# Mutating a nanobody against Gene 66 protein

The target was Gene 66 protein: MGSNETSNAFGNAPRVTTEQVEAAIVGETYTVLPNGRTTVCQLTLDNGFTVEGMSACVSIENFNAELGNKYSRQRAVDQVWQLLGFRLQDTLPRAAGGLPEGGQRAADAPPIEQFARSAD

The starting nanobody, numbered sequentially along its chain: QVQLQESGGGLVQAGGSLRLSCAASGRTDSIDDMGWYRQAPGKERELVATIYAGGHTDYADSVRGRFTIARDNAKNTVYLQMNSLNPEDTAVYYCNAVRMMGSGILYETYWGQGTQVTVSS

Predicted starting complex, target first:
């Protein structure tokens, strides 16, 4: 989920930005797996948490380390977007039902209270 | 199969400009991303610019503001306009095309033979 969909209003509503995602990444490592064509990117976030993204070139003959690094990093960065969206949500003011103020969540279903009802 | 053919390289004085072209042939309807890489003697091949299927572009920091990548889908051709060249831009420039599969978990890629760019001081 590497999009701005965690912010559903532009202008005054809080959202995760590309600058914030890149600022949260404080380390990155790359490992080519034994098949010679699969790259794993591990990103380390500013709180020490890590995420891993993986991407593989179909043909080993065409493999290039920089391409492998690029595409595996994209897979790991997709996860950072989701994590920062969760972290942002934790910083928002809580109104009734634990939903943030500002109207982005007019849904019937607060996450915890809605467990038993989501099967409808 | 996709085949890539680069053209437009050559010798140019520092401060000059060149325009590289890369024509794709074969199964070109499956190409998602295209880009340019370069390799100077004794160095590893490095990314210069990428143009993604949706039209978004990305550049290496060393060329941002000086180089422009553009794509003509009707001709299956990608271009690299290189302005304000300096001797550190001297390299073999390679065209690259990528087919993405499985939401990017898997990809196939194709390389051209390369075209030499030499920037004299």
């Amino acid at each position: 989920m590497g999009s701005n969909e965690t912010s559903n209003a532009f202008g005054n509503a809080p959202r995760v930005t590309t600058e914030q995602v890149e600022a949260a990444i404080v380390g990155e490592t790359y490992t080519v797996l034994p098949n010679g064509r699969t790259t794993v990117c591990q990103l380390t976030l500013d709180n020490g948490f890590t995420v891993e993204g993986m991407s593989a070139c179909v043909s080993i003959e065409n493999f290039n380390a920089e391409l492998g690094n690029k595409y595996s990093r994209q897979r790991a960065v997709d996860q950072v977007w989701q994590l920062l969206g969760f972290r942002l949500q934790d910083t928002l003011p809580r109104a009734a039902g634990g939903l943030p103020e500002g109207g982005q969540r007019a849904a019937d279903a607060p996450p915890i209270e809605q467990f038993a009802r989501s099967a409808d | 199969q996709v085949q890539l053919q680069e053209s437009g390289g050559g010798l140019v004085q520092a401060g000059g400009s060149l325009r590289l072209s890369c024509a794709a042939s074969g199964r070109t309807d499956s190409i998602d991303d295209m880009g340019w890489y370069r390799q100077a003697p004794g160095k590893e091949r490095e990314l210069v610019a990428t143009i993604y299927a949706g039209g978004h572009t990305d550049y290496a920091d060393s060329v941002r503001g000086r180089f422009t990548i553009a794509r003509d889908n009707a001709k299956n051709t990608v271009y690299l306009q290189m302005n304000s060249l300096n001797p550190e831009d001297t390299a073999v420039y390679y065209c690259n095309a990528v087919r993405m599969m499985g939401s990017g978990i898997l990809y196939e890629t194709y390389w051209g033979q390369g075209t030499q760019v030499t920037v004299s001081s």

All structures and outcomes here are computed predictions, and none has been tested experimentally.

## D33->T + Y107->F

In the nanobody's CDR1, D33 hydrogen-bonded to target Y71. In CDR3, Y107 lay against target S55, A56, C57 and Y71, pairing its backbone with A56 and V58.

The mutant was predicted to bind far more weakly, and no reliable complex emerged. It lacked both a carboxylate and a tyrosine hydroxyl, and either loss could have mattered.

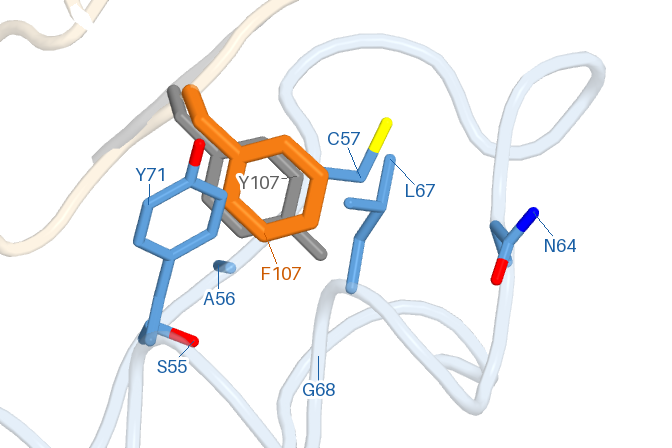
Y107->F near target A56, C57 and Y71, with the old side chain gray, the new one orange and target residues blue. Here and below, any dashes link polar atoms that lie close in one sampled model; the text counts only contacts that most of the models share.

## H56->S + Y107->W

The binder's H56, in CDR2, had no lasting contact with the target, while Y107 bridged the target's S55–C57 strand and helical Y71.

The modelled interaction was essentially unchanged, so the starting design remained the incumbent. S56 stayed clear of the target. W107 reached further, to target F63, L67 and G68, but the binder's framework W111 lost touch with N64 and L67, perhaps offsetting the gain.

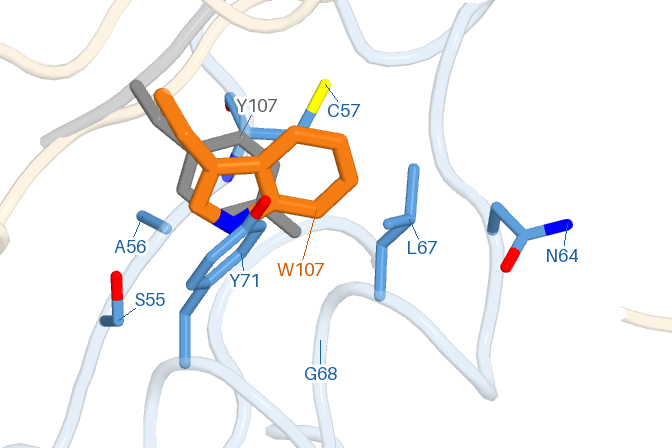
Y107->W among target S55, A56, C57, L67, G68 and Y71.

## I105->Y + T109->F

Both positions are in CDR3. I105 paired its backbone with target A56, and T109 touched target L67 and N62, making a backbone hydrogen bond to the latter.

The modelled interaction got weaker. The backbone bonds survived and F109 reached target C57, L67 and Y71, but binder M100 lost Y71 and G104 lost S55. The added bulk may have displaced neighbors in the loop.

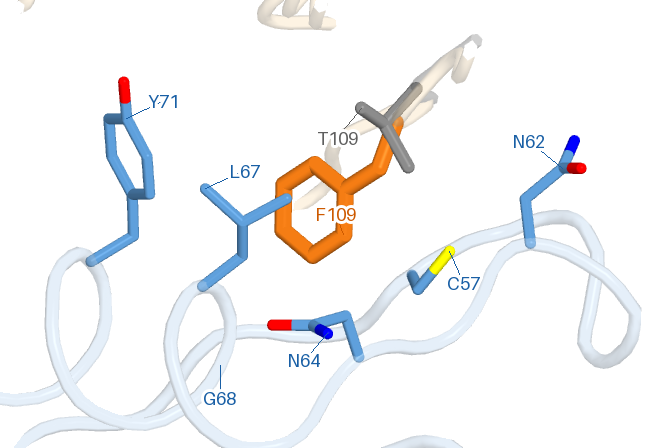
T109->F beside target C57, N62, L67 and Y71.

## Y52->F + I105->L + E108->L

CDR2's Y52 hydrogen-bonded to target Q74, and I105 to the backbone of A56. CDR3's E108 rested against target V58 and hydrogen-bonded to S59 and N62.

Predicted binding weakened. L105 kept the backbone pairing, but F52 merely leaned on target K70 and L108 retained only V58. Neither of these side chains can hydrogen-bond, a plausible source of the decline.

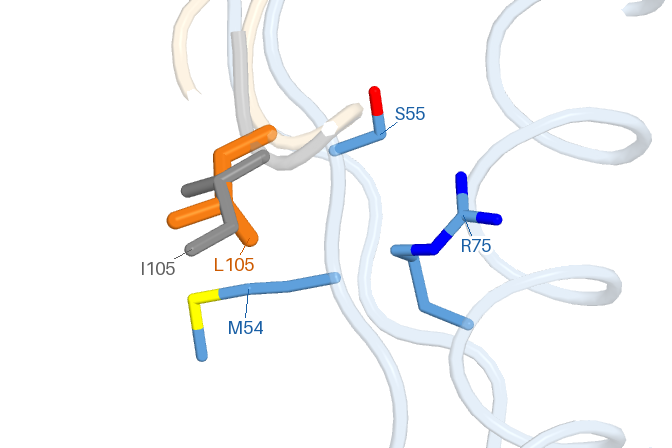
I105->L near target M54, S55 and R75.

## Y52->H + Y107->V

These mutations replaced the tyrosine bonded to target Q74 and the one lying between the target's strand and helix.

This mutant was expected to bind more weakly. H52 found no steady partner. V107 kept its backbone pairing and touched target C57 and Y71, but no longer covered S55 and A56. Both replacements may simply have been too short.

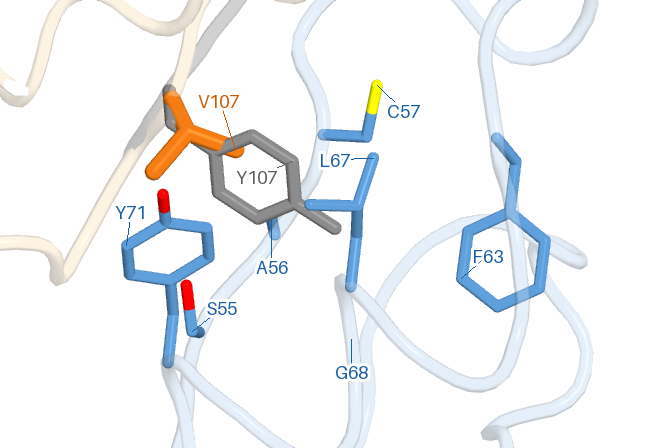
Y107->V with target S55, A56, C57 and Y71.

## Y107->N + T109->I

Y107 spanned target S55–C57 and Y71, and nearby T109 contacted target N62 and L67.

The modelled interaction became much weaker, with no trustworthy placement of the nanobody. A small, polar asparagine probably suits this largely nonpolar patch poorly, though I109 may have contributed.

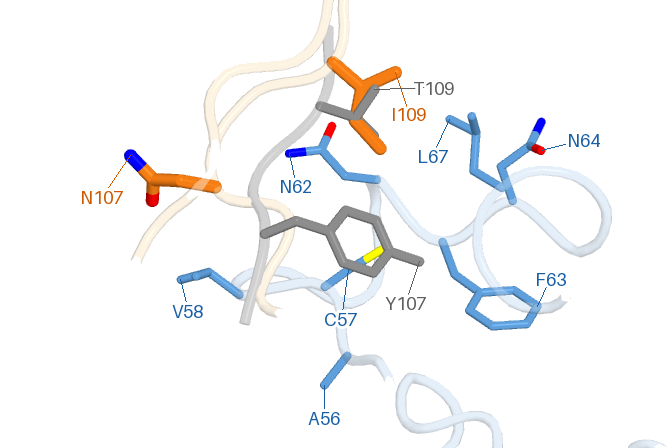
Y107->N + T109->I near target A56, C57, N62 and L67.

## D33->E + Y107->W

D33's only contact was its hydrogen bond to target Y71, a ring that Y107 also touched.

The mutant was predicted to bind more tightly and became the incumbent. E33 kept the hydrogen bond, lay against Y71 and added a salt bridge to target K70, which binder Y52 now hydrogen-bonded as well. W107 again extended to target F63, L67 and G68.

Tryptophan had brought no net gain alongside H56->S, so glutamate's extra reach may have made the difference, alone or together with the larger ring.

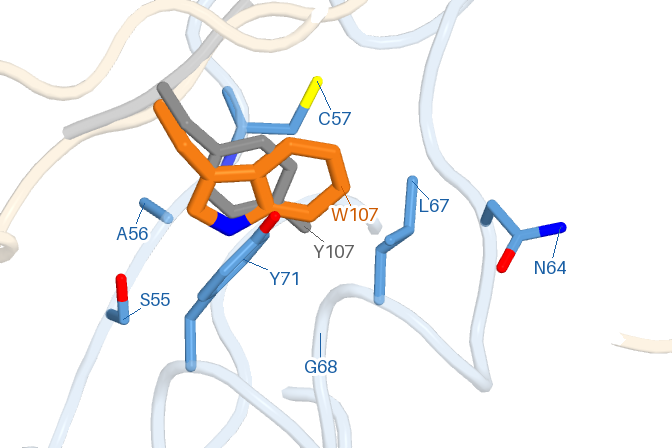
Y107->W surrounded by target S55, A56, C57, L67, G68 and Y71.

## T50->R + G104->V

In the incumbent, now carrying E33 and W107, CDR2's T50 only grazed target K70. CDR3's G104 made backbone hydrogen bonds to target S55 and R75.

The modelled interaction weakened. R50 formed a salt bridge with target E66 but sat near the positive K70. V104 touched target Y71, Q74 and R75, yet lost the bond to R75. Charge repulsion or a less flexible loop could have outweighed the new contacts.

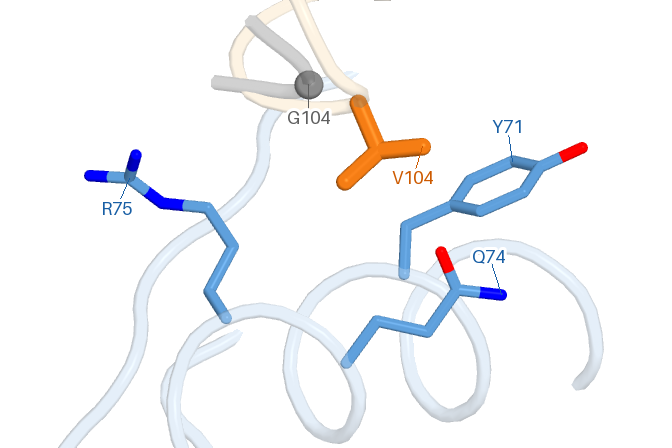
G104->V next to target Y71, Q74 and R75.

## E33->V + E108->Y

E33 held target K70 and Y71, while E108 hydrogen-bonded to target S59 and N62.

Predicted binding fell sharply. The nanobody shifted, leaving V33 just brushing target L67 and Y71, and Y108 against V58. Binder D32 took over K70 and Y71, but that apparently could not make up for removing both glutamates.

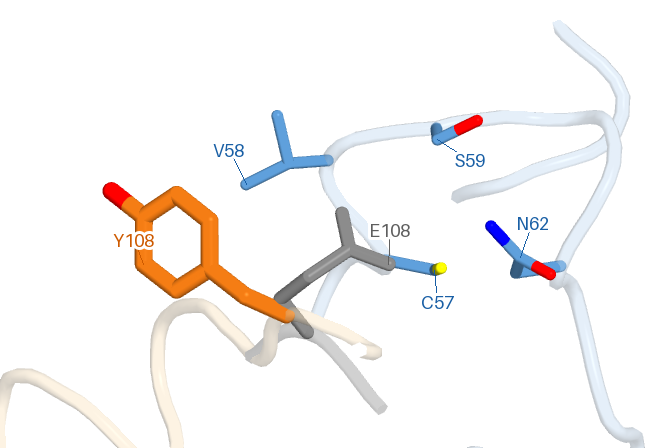
E108->Y near target C57, V58, S59 and N62.

## E33->S + L106->V + W107->L

E33 supplied the salt bridge to target K70. In CDR3, L106 covered target A56 and V58, and W107 filled the space between strand and helix.

Far weaker binding was predicted, and the complex could not be modelled with confidence. All three side chains shrank, so lost charge and lost packing are both plausible causes.

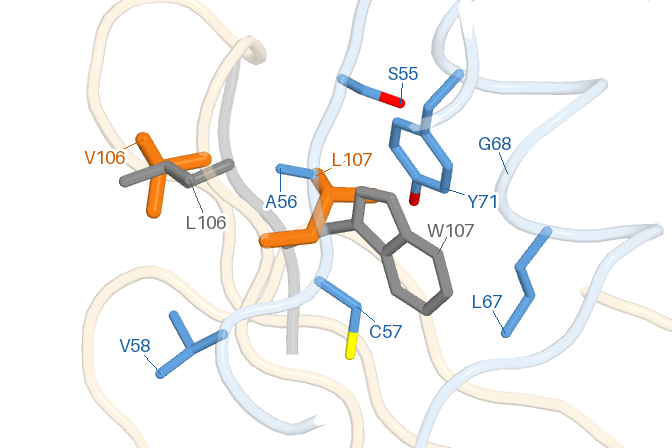
W107->L + L106->V with target A56, C57, V58, L67 and Y71.

## Y52->M + G104->Y + L106->I

Y52 hydrogen-bonded to target K70, G104's backbone bonded to S55 and R75, and L106 lay over A56 and V58.

The modelled interaction was much weaker. Without a dependable structure the cause is unclear, although a large ring in place of glycine could have distorted the loop.

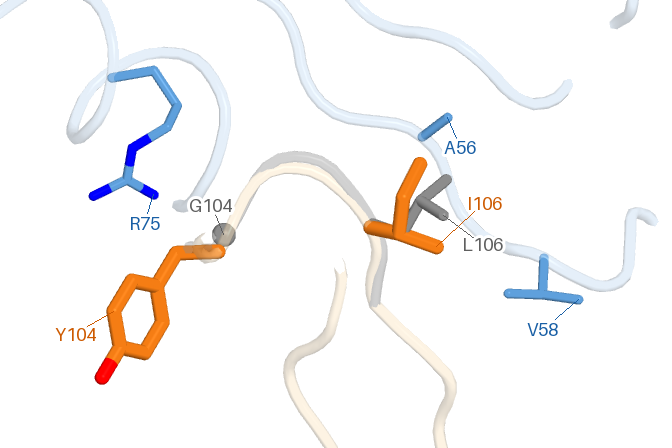
L106->I + G104->Y near target A56, V58 and R75.

## N96->L + I105->D + L106->G

N96, early in CDR3, hardly reached target L67. I105's backbone bonded to target S55 and A56, and L106 covered A56 and V58.

This combination was predicted to bind more weakly. L96 stayed peripheral, D105 lost the backbone bonds, and G106 only skimmed the target. Aspartate and glycine are poor strand formers, which may have loosened the pairing.

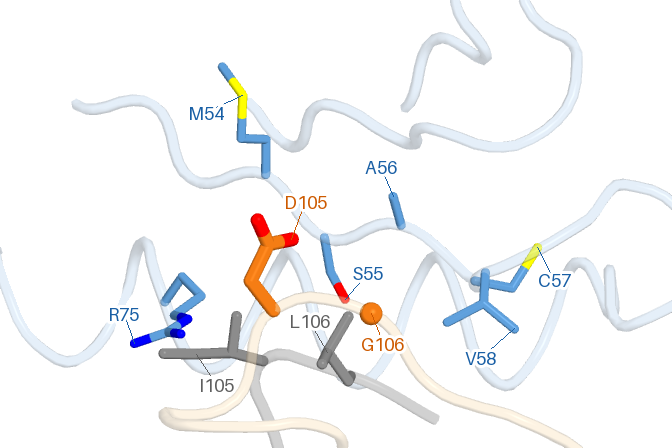
L106->G + I105->D along target M54 to V58, with R75.

## E33->D + Y52->F + G104->A

E33 and Y52 both engaged target K70, with E33 also on Y71. G104's backbone met target S55 and R75.

Predicted binding dropped steeply, and no convincing arrangement was found. Aspartate had been compatible with a modelled complex in the starting design, so the reversion alone seems an unlikely explanation. Losing Y52's hydroxyl or G104's flexibility may have compounded it.

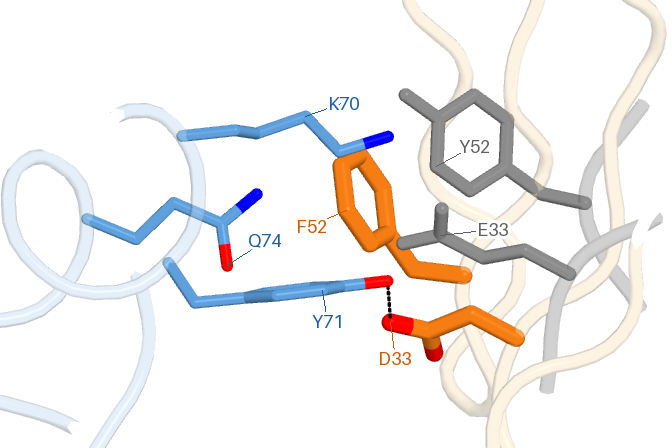
E33->D + Y52->F facing target K70, Y71 and Q74.

## M100->L + S103->G + T109->A

Within CDR3, M100 leaned on target Y71 and S103's backbone bonded to R75. T109 touched target L67 and made a backbone bond to N62.

The modelled interaction got stronger, and this mutant took over as incumbent. L100 still met Y71, and G103 and A109 kept the backbone bonds. Binder V98 picked up L67, while G104 lost R75. These small changes do not clearly explain the gain, and no single mutation can be credited.

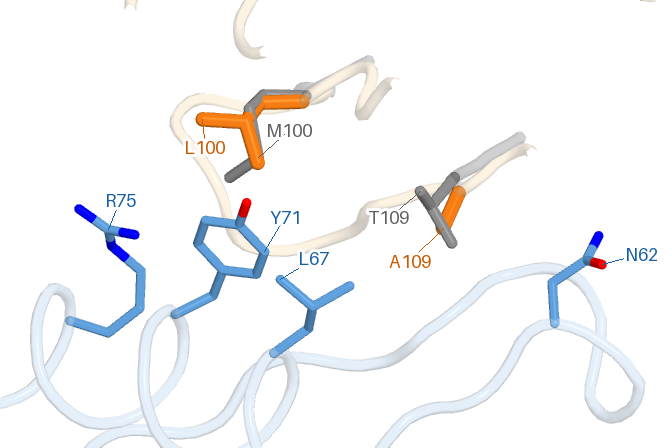
T109->A + M100->L with target N62, L67, Y71 and R75.

## E33->Q + L100->Y + G104->R

The incumbent now also carried L100, G103 and A109. E33 paired with target K70 and shared Y71 with L100, while G104's backbone bonded to target S55.

The mutant was expected to bind much more weakly. Q33 kept only a hydrogen bond to K70, with binder D32 supplying the salt bridge, and Y100 came away from the target. R104 contacted target R75, putting like charges together. Unfavorable electrostatics and poorer packing probably both contributed.

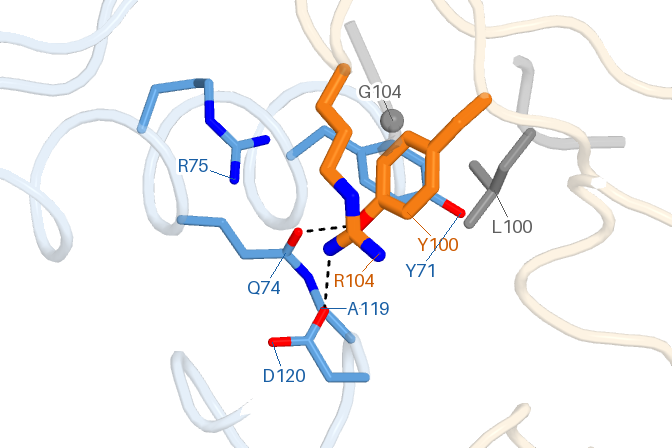
G104->R + L100->Y near target Y71, Q74 and R75.

## L100->Q + G103->P + L106->I

L100 touched target Y71, G103's backbone bonded to R75, and L106 sat across A56 and V58.

The model predicted weaker binding. Q100 still reached Y71, but P103 and I106 made only glancing contact, and binder G104 and I105 lost their bonds to target S55. Proline's rigidity may have reshaped the loop tip.

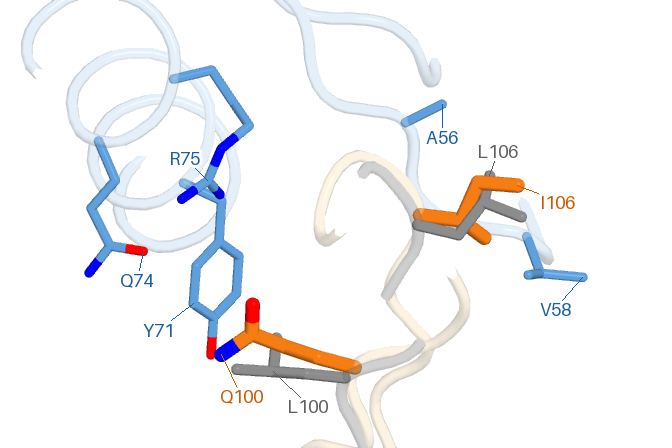
L106->I + L100->Q near target A56, V58 and Y71, with the old binder overlaid on the new pose.

## Y52->D + L106->F + A109->V

Y52 lay against target K70 and hydrogen-bonded to it. L106 covered target A56 and V58, and A109's backbone bonded to N62.

Predicted binding held about level, and the incumbent stayed. D52 had no steady contact, F106 covered the same residues as leucine, and V109 traded the backbone bond for packing against target N62 and L67. Gains and losses may have cancelled.

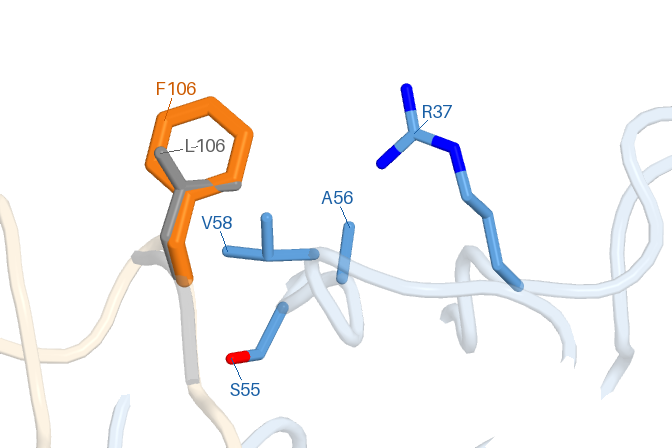
L106->F beside target R37, S55, A56 and V58.

## The resulting nanobody

The best design combined D33->E + M100->L + S103->G + Y107->W + T109->A. It was predicted to bind far more tightly than the start, with moderate confidence in the modelled interface.

Its sequence: QVQLQESGGGLVQAGGSLRLSCAASGRTDSIDEMGWYRQAPGKERELVATIYAGGHTDYADSVRGRFTIARDNAKNTVYLQMNSLNPEDTAVYYCNAVRLMGGGILWEAYWGQGTQVTVSS

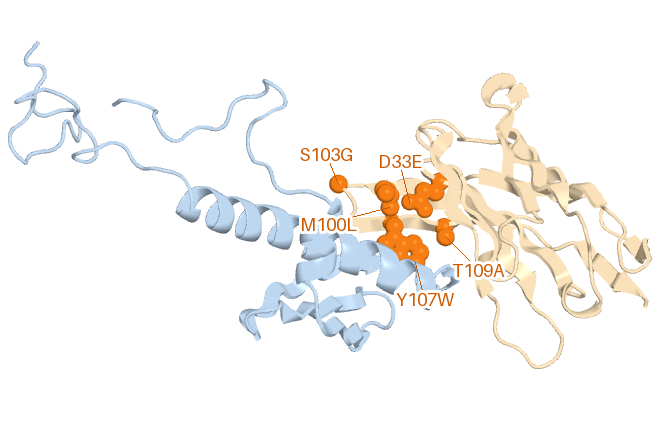
The whole final complex, with the target pale blue, the binder pale orange and side chains that differ from the start as orange spheres.

## What this target wants

Because mutations always came in groups, these preferences are inferences. The predictions favored a CDR3 that pairs its backbone with target A56 and V58 through binder positions 105 and 107. They favored tryptophan at 107, reaching from that strand to target F63, L67, G68 and Y71, with nonpolar support from binder V98, L100 and leucine or phenylalanine at 106.

Around that core, they favored glutamate at binder position 33 for target K70 and Y71, and at 108 for S59 and N62. Glycine suited 103 and 104, whose backbones met target R75 and S55. Position 109 did best in designs with a small or modest side chain, and Y52's contact with K70 appeared dispensable in at least one combination.

The predictions disfavored mutants that shrank position 107, replaced either glutamate or G104, put proline at 103, or brought positive charge near target K70 or R75.